The target is a DUF5776 domain-containing protein from Intestinibacter bartlettii.

Target sequence: MDMARCMNKRAFANFIMRKIIHNVKFHSSPDFGKTSVIGIAKAGKIFTIVDFVKRDGTDMYRLKSGVYITASKRYVVDFWA

Starting antibody Fv, with heavy and light chains each numbered sequentially: VH: QVQLVQSGAEVKKPGSSVKVSCKASGGSISGGFLSWVRQAPGQGLEWMGWILTGDGDTNYAQKFQGRVIITADESSNTAYMELNSLKSEDTAVYYCAKDIFRSVKTGDGYSSTMTEIWGQGTMVTVSS VL: DIVLTQTPLSLPVSLGDQASISCRSSQSLVDDDGYAFLHWYLQKPGQSPKLLIYKASNRASGVPDRFSGSGSGTDFTLKISRVEAEDLGVYFCSQSYDNDKVTFGAGTKLELK

Co-folded model of the target and the binder:
Amino acid sequence: MDMARCMNKRAFANFIMRKIIHNVKFHSSPDFGKTSVIGIAKAGKIFTIVDFVKRDGTDMYRLKSGVYITASKRYVVDFWA
Amino acid sequence: QVQLVQSGAEVKKPGSSVKVSCKASGGSISGGFLSWVRQAPGQGLEWMGWILTGDGDTNYAQKFQGRVIITADESSNTAYMELNSLKSEDTAVYYCAKDIFRSVKTGDGYSSTMTEIWGQGTMVTVSS
Amino acid sequence: DIVLTQTPLSLPVSLGDQASISCRSSQSLVDDDGYAFLHWYLQKPGQSPKLLIYKASNRASGVPDRFSGSGSGTDFTLKISRVEAEDLGVYFCSQSYDNDKVTFGAGTKLELK
């Protein structure tokens, strides 16, 4: 790993972004259960990720607004600005 | 104990714009959804759009697309709705509403409950 | 647009009665994960609306348990087991199935006989 890539990862840790590529749900908690669903995040939207939450099965990202989305790479991809 | 306090009533001429404010107290404007809903005199409720505060993502009803701008300023703890090119049929009470979520961990999952706090409403009258 | 049709438009009651209000949607409000995006509000005269029930059957925080919601697909019901004076006003159903096309029913006025 070159030092420029290491330094860029540290800078990207402050501005980690993801792009929605298929519609997903917004969740009020880091849970895929029915009570947590609060809306739909449309494909094409880009969000800053502030936390990563481990789950059994698919993990979740926390957004700046405090809501959660799936971390599944089938639905959400890395975005580099 | 979160409260939303809206700006005062406005009288506007057709073709002008209005910007209604919605200030949170006892809690943050940030976090979750904030929506704008209007109610014409003697009529039902009409959704205008929402903003995902903190992220800035917005979603507008098709009827208002291109005329409405919903924003939030976290430093002043205030959300705004601006409606442009006003017509007489835009005469209404305009409400902001914010979702408040409470989540409690239950073993390996969560139990979430919601309430919704509404501002007192802002009357906007459009007349020549 | 999704049209919500409420019945009845006016519901006269005596205090202590059970009240039942219907909301029928022009299309299903249940998504492919089984969630129903139908909500209920109460608006008292001169006041802002207040959320009662979200996602068909979940009571909002602070809402008494005499309020209950049920239904799926296109047919939804709000019930009040024993009407109290504070329950009088106009009830609206609302759907958020399509995020950018949220709509409301026309309202049902719950009023004393």

All structures and binding outcomes here came from computation, not from measurement.

## Variant 1: heavy 31 and 32

Two edits in heavy CDR-H1, G to L at position 31 and G to R at position 32, were predicted to destabilize the complex. L31 only grazed target K64, S65 and G66. R32 kept the glycine's backbone hydrogen bond with target S65, added one to the S28 backbone, and lay against S28 and V67. The added contacts did not explain the loss; the loop may have needed the flexibility of glycine.

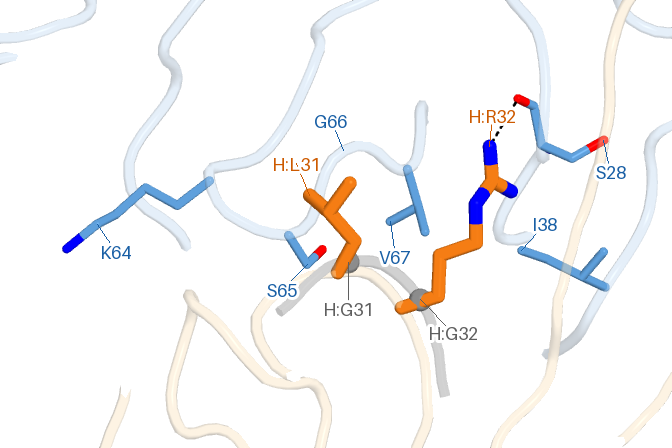
Heavy G31L and G32R near target S28, S65 and V67, with old side chains gray, new ones orange and target residues blue. Throughout, dashed lines are the polar contacts of just the one model drawn; a bond that most other predictions lack is treated as absent in the text.

## Variant 2: heavy 101 and 112

Changing F to Y at position 101 and S to T at position 112, both in heavy CDR-H3, left predicted stability about the same. Y101 rested on target S28 and I38, as phenylalanine had. T112 traded serine's hydrogen bond to target S29 for contact with T35, and heavy D55 picked up target L63.

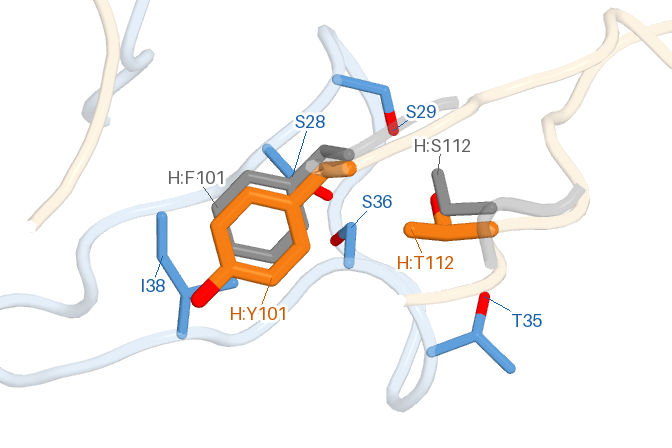
Heavy F101Y and S112T with target S28, S29, T35 and I38.

## Variant 3: heavy 53 and light 35

T to P at heavy position 53, with Y to D at light position 35, had little predicted effect. In CDR-H2, proline skimmed target S65 much as threonine had. In CDR-L1, the tyrosine's packing against target G33, K34 and V37 gave way to salt bridges with K25 and K34, so charge pairing may have offset the lost ring.

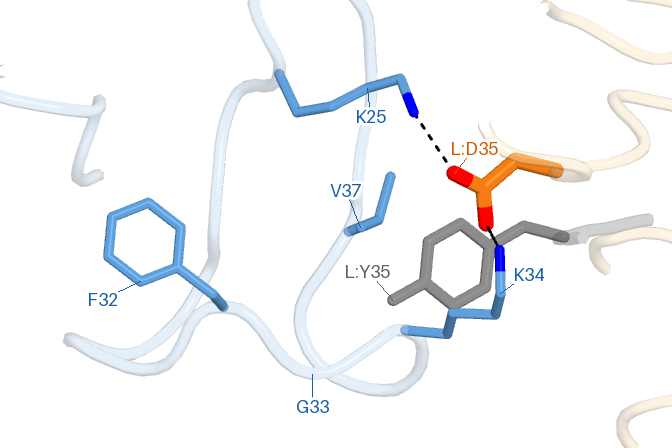
Light Y35D with target K25, G33, K34 and V37.

## Variant 4: heavy 54 and 101

The heavy edits G to L at position 54 and F to V at position 101 were predicted to destabilize the complex. G54 had sat at the edge of target K64 and S65, and F101 had covered S28 and I38. The variant could not be placed reliably on the target, so crowding by leucine and the short reach of valine both remained possible causes.

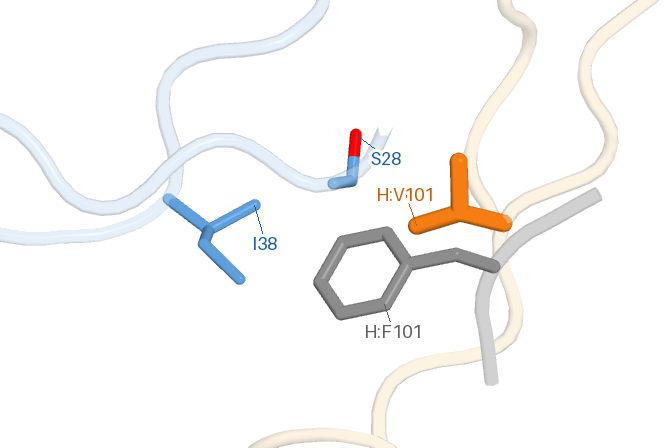
Heavy F101V with target S28 and I38.

## Variant 5: heavy 112 and light 58

With S to T at heavy position 112 and N to R at light position 58, predicted stability hardly moved. T112 again gave up target S29 for T35, and R58 in CDR-L2 settled against the same T35, which asparagine had only brushed. Heavy G32 lost its backbone bond with target S65, while heavy F33 gained contact with G39.

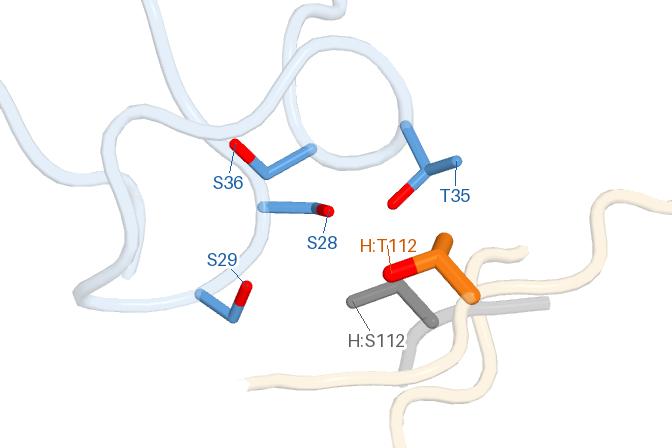
Heavy S112T with target S28, S29, T35 and S36.

## Variant 6: heavy 112

On its own, S to T at heavy position 112 was predicted to be neutral. The hydrogen bond moved from target S29 to S28, the threonine leaned on T35, and the backbone of heavy Y110 bonded to T35 as well. One small hydroxyl side chain apparently served as well as the other.

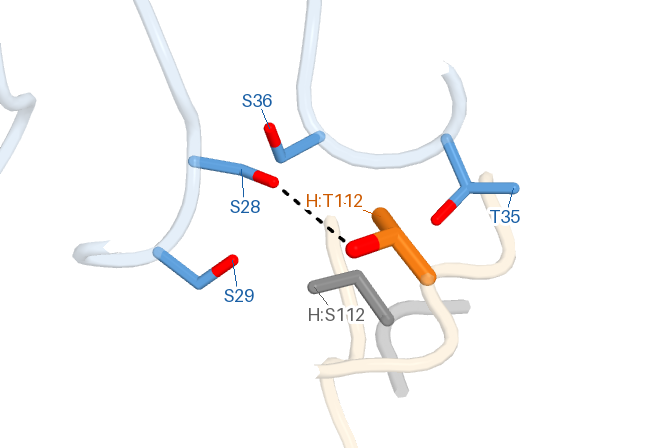
Heavy S112T alone, beside target S28, S29, T35 and S36.

## Variant 7: heavy 108

Reversing a CDR-H3 charge, D to R at heavy position 108, made no clear difference to predicted stability. Arginine kept the backbone hydrogen bond to target R55 and added a salt bridge with D56. Such pairs can yield little when they compete with water.

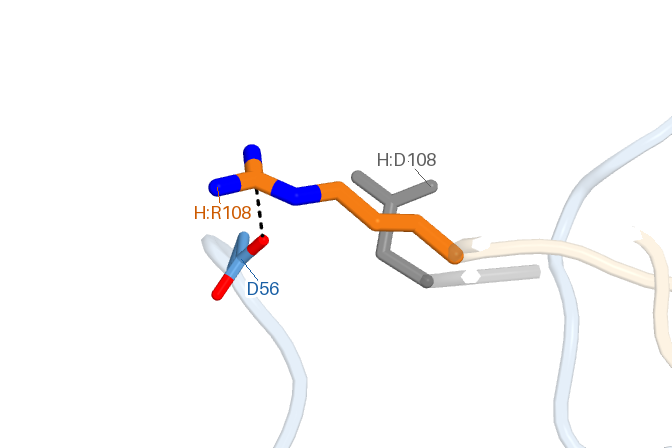
Heavy D108R with target D56.

## Variant 8: heavy 52

L to S at heavy position 52 was predicted to destabilize the complex severely. This CDR-H2 leucine had nestled among target F26, F47, S65 and V67, and with serine no dependable binding geometry emerged. A small polar residue probably left that largely hydrophobic patch uncovered.

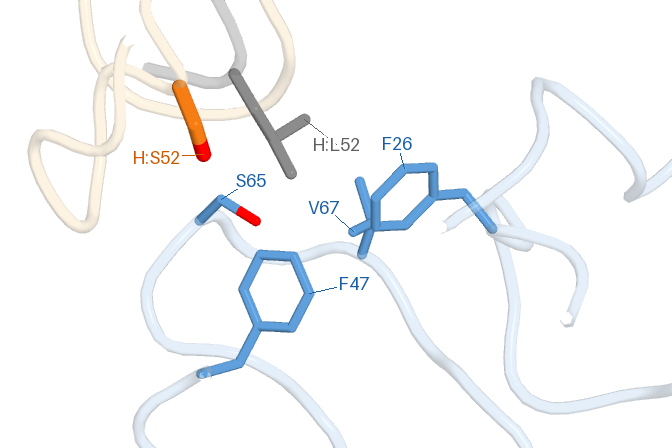
Heavy L52S with target F26, F47, S65 and V67.

## Variant 9: heavy 112 and light 35

Combining S to V at heavy position 112 with Y to E at light position 35 gave a complex predicted to be less stable. Valine had no hydroxyl to offer target S29, and glutamate no ring to lay against G33, K34 and V37. The modelled arrangement was too uncertain to show new contacts, and neither edit could be singled out.

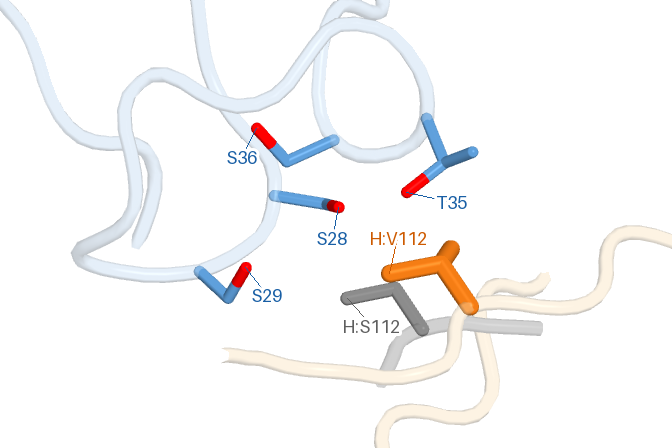
Heavy S112V with target S28, S29, T35 and S36.

## Variant 10: heavy 112 and light 101

S to D at heavy position 112 and K to S at light position 101 were together predicted to stabilize the complex. Where serine had bonded only to target S29, D112 hydrogen-bonded to S28, S29 and the S29 backbone. It also fitted against T35 and S36, with its own backbone bonding to T35.

A carboxylate is well suited to accepting bonds from clustered hydroxyl and amide groups. Light 101 in CDR-L3 made no lasting target contact before or after, so D112 looked the likelier contributor, though it was not tested alone. Both edits entered the parent sequence.

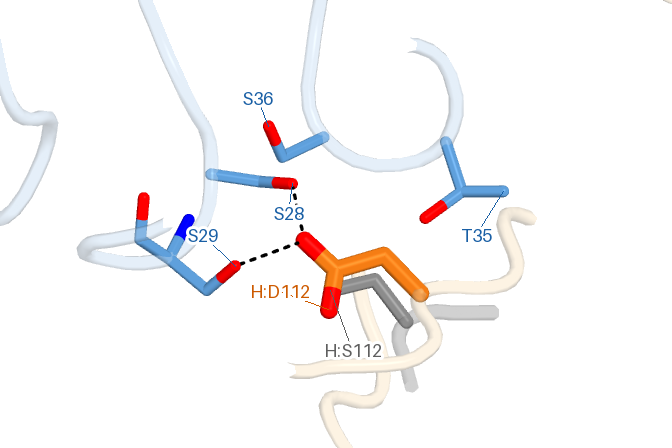
Heavy S112D with target S28, S29, T35 and S36.

## Variant 11: heavy 108

Against the new parent sequence, D to L at heavy position 108 was predicted to destabilize the complex. Aspartate had made a backbone bond to target R55 despite lying near the like-charged D56. Leucine removed that repulsion but lost steady contact altogether, suggesting that this charged spot suited a polar residue.

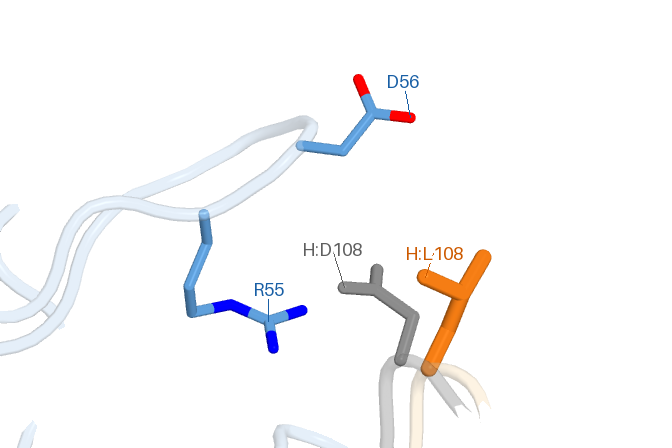
Heavy D108L with target R55 and D56.

## Variant 12: heavy 53

The single edit T to P at heavy position 53 was predicted to stabilize the complex. Both residues made only glancing contact with target S65, whose backbone bond shifted from heavy G32 to G31. Proline may have stiffened CDR-H2 beside L52, but the contacts gave no clear explanation. In variant 3, the light-chain edit or the different parent could have hidden the benefit. P53 joined the parent sequence.

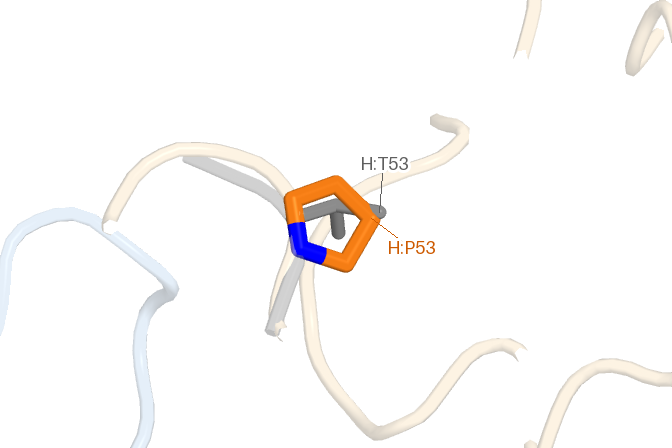
Heavy T53P, with no target residue close enough to be drawn.

## Variant 13: heavy 101 and light 31

For F to P at heavy position 101, paired with D to S at light position 31, the prediction was a large destabilization. P101 retained target S28 but lost I38, and light S31 gave up the aspartate's salt bridge with K25. Heavy D108 also lost its bond to target R55, and D112 its bonds to the S29 backbone and T35. Proline may have distorted CDR-H3, although the lost charge pair could also have mattered.

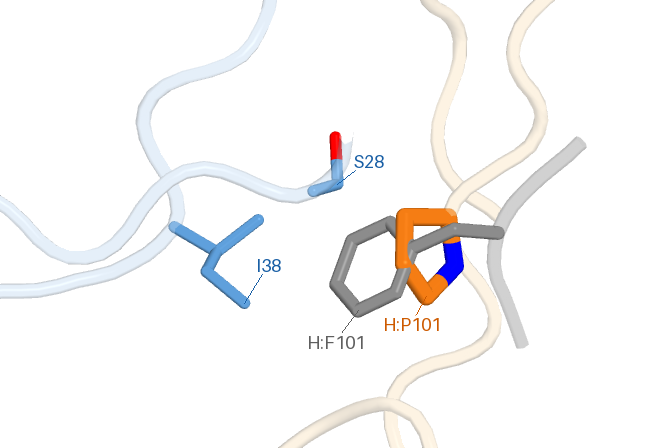
Heavy F101P with target S28 and I38.

## Variant 14: heavy 111

Changing S to L at heavy position 111 was predicted to destabilize the complex. Leucine pressed against target T35, which serine had scarcely reached. That extra contact did not account for the result.

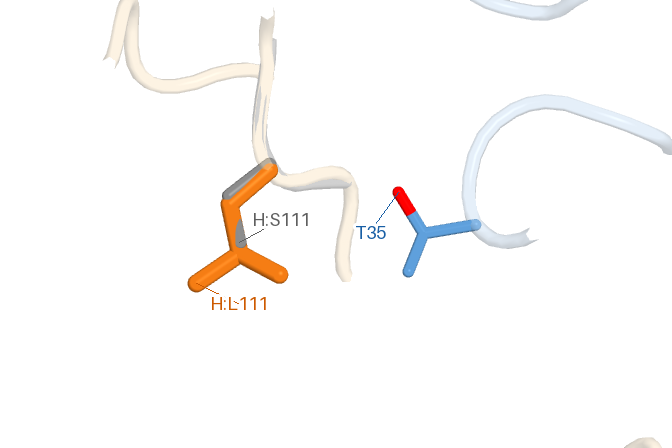
Heavy S111L with target T35.

## Variant 15: heavy 31 and light 100

Predicted stability fell with G to M at heavy position 31 and D to G at light position 100. M31 lay against target S65 in place of glycine's backbone bond, while heavy S30, G32 and G54 gained backbone bonds to that serine. In CDR-L3, G100 lost the salt bridge with target K42, and light N99 lost its bond to the I40 backbone. Those losses offered a plausible cause, but the methionine could not be excluded.

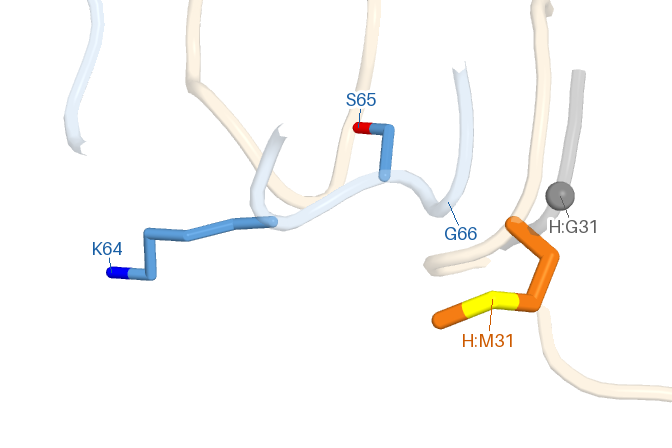
Heavy G31M with target K64, S65 and G66.

## Variant 16: heavy 101 and 108

Together, the heavy edits F to Y at position 101 and D to R at position 108 were predicted to stabilize the complex. Y101 preserved the aromatic contact with target S28 and I38. R108 kept the backbone bond to R55 and put a salt bridge with D56 where a like charge had been. Each edit had appeared in a neutral variant earlier, so the gain may have depended on their pairing or on the updated parent sequence. Both were carried forward.

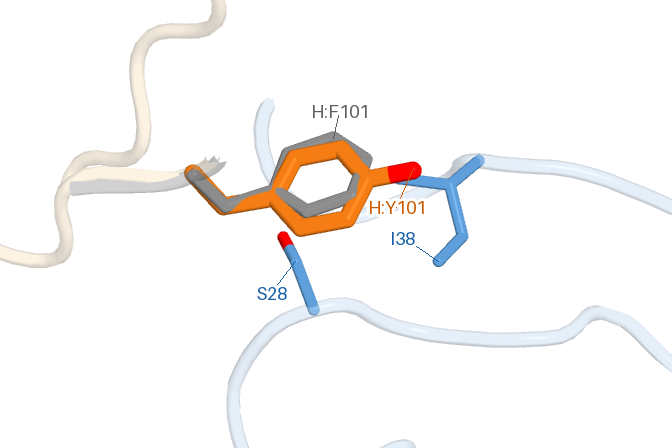
Heavy F101Y with target S28 and I38.

## Variant 17: heavy 111 and light 97

S to L at heavy position 111, with Y to K at light position 97, left predicted stability essentially unchanged. L111 again made closer contact with target T35, and light K97 stayed at the fringe of I40, like the tyrosine. Light D98 lost a salt bridge with target K42. The contacts did not reveal why L111 was tolerated here, and neither edit was kept.

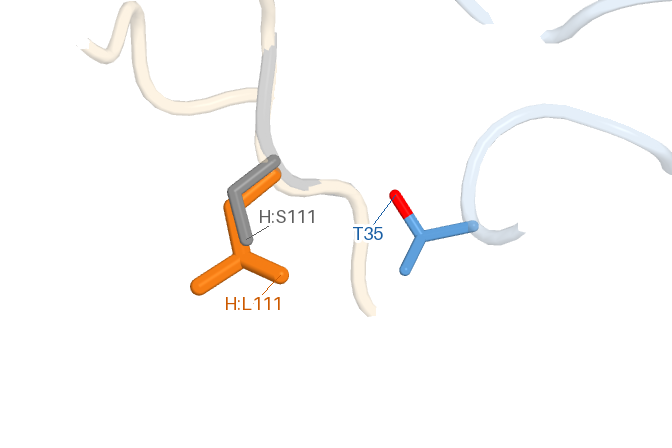
Heavy S111L with target T35.

## What the predictions favored

Variant 16 was the best design, predicted to form a far more stable complex than the starting antibody, with a confidently modelled interface. It carried heavy P53, Y101, R108 and D112, and light S101.

Final sequence: VH: QVQLVQSGAEVKKPGSSVKVSCKASGGSISGGFLSWVRQAPGQGLEWMGWILPGDGDTNYAQKFQGRVIITADESSNTAYMELNSLKSEDTAVYYCAKDIYRSVKTGRGYSDTMTEIWGQGTMVTVSS VL: DIVLTQTPLSLPVSLGDQASISCRSSQSLVDDDGYAFLHWYLQKPGQSPKLLIYKASNRASGVPDRFSGSGSGTDFTLKISRVEAEDLGVYFCSQSYDNDSVTFGAGTKLELK

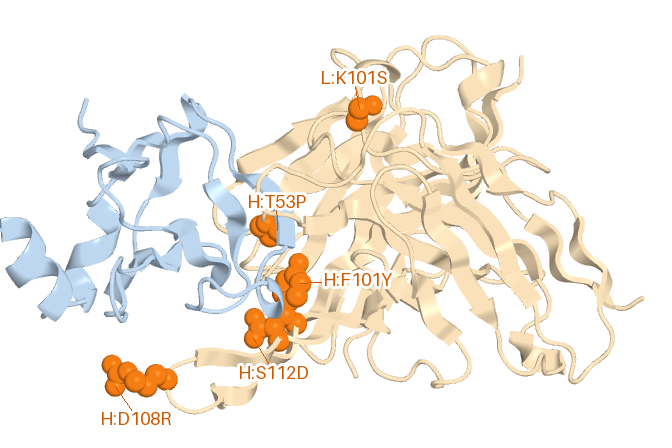
The final complex, with the target pale blue, the binder pale orange and side chains that differ from the start as orange spheres.

The predictions favored hydrophobic cover for the target's strands: leucine at heavy 52 against F26 and V67, heavy F33 against F26 and I38, and an aromatic ring at heavy 101 against S28 and I38. Proline suited heavy 53. At the polar sites, the best design placed aspartate at heavy 112 among target S28, S29, T35 and S36, and arginine at heavy 108 beside D56.

Acidic residues faced the target's lysines: light D31 and D33 at K25, light D98 and D100 at K42, and heavy D57 at K45. Heavy D55 bonded to target K64 and S65, though neither it nor D57 was varied.

The clearest things to avoid were serine at heavy 52 and leucine at heavy 108, while leucine at heavy 111 never helped. With less certainty, because the edits came in pairs, the predictions also disfavored bulk in place of heavy G31, G32 or G54, loss of the ring at heavy 101, valine at heavy 112, and removal of the acids at light 31 and 100.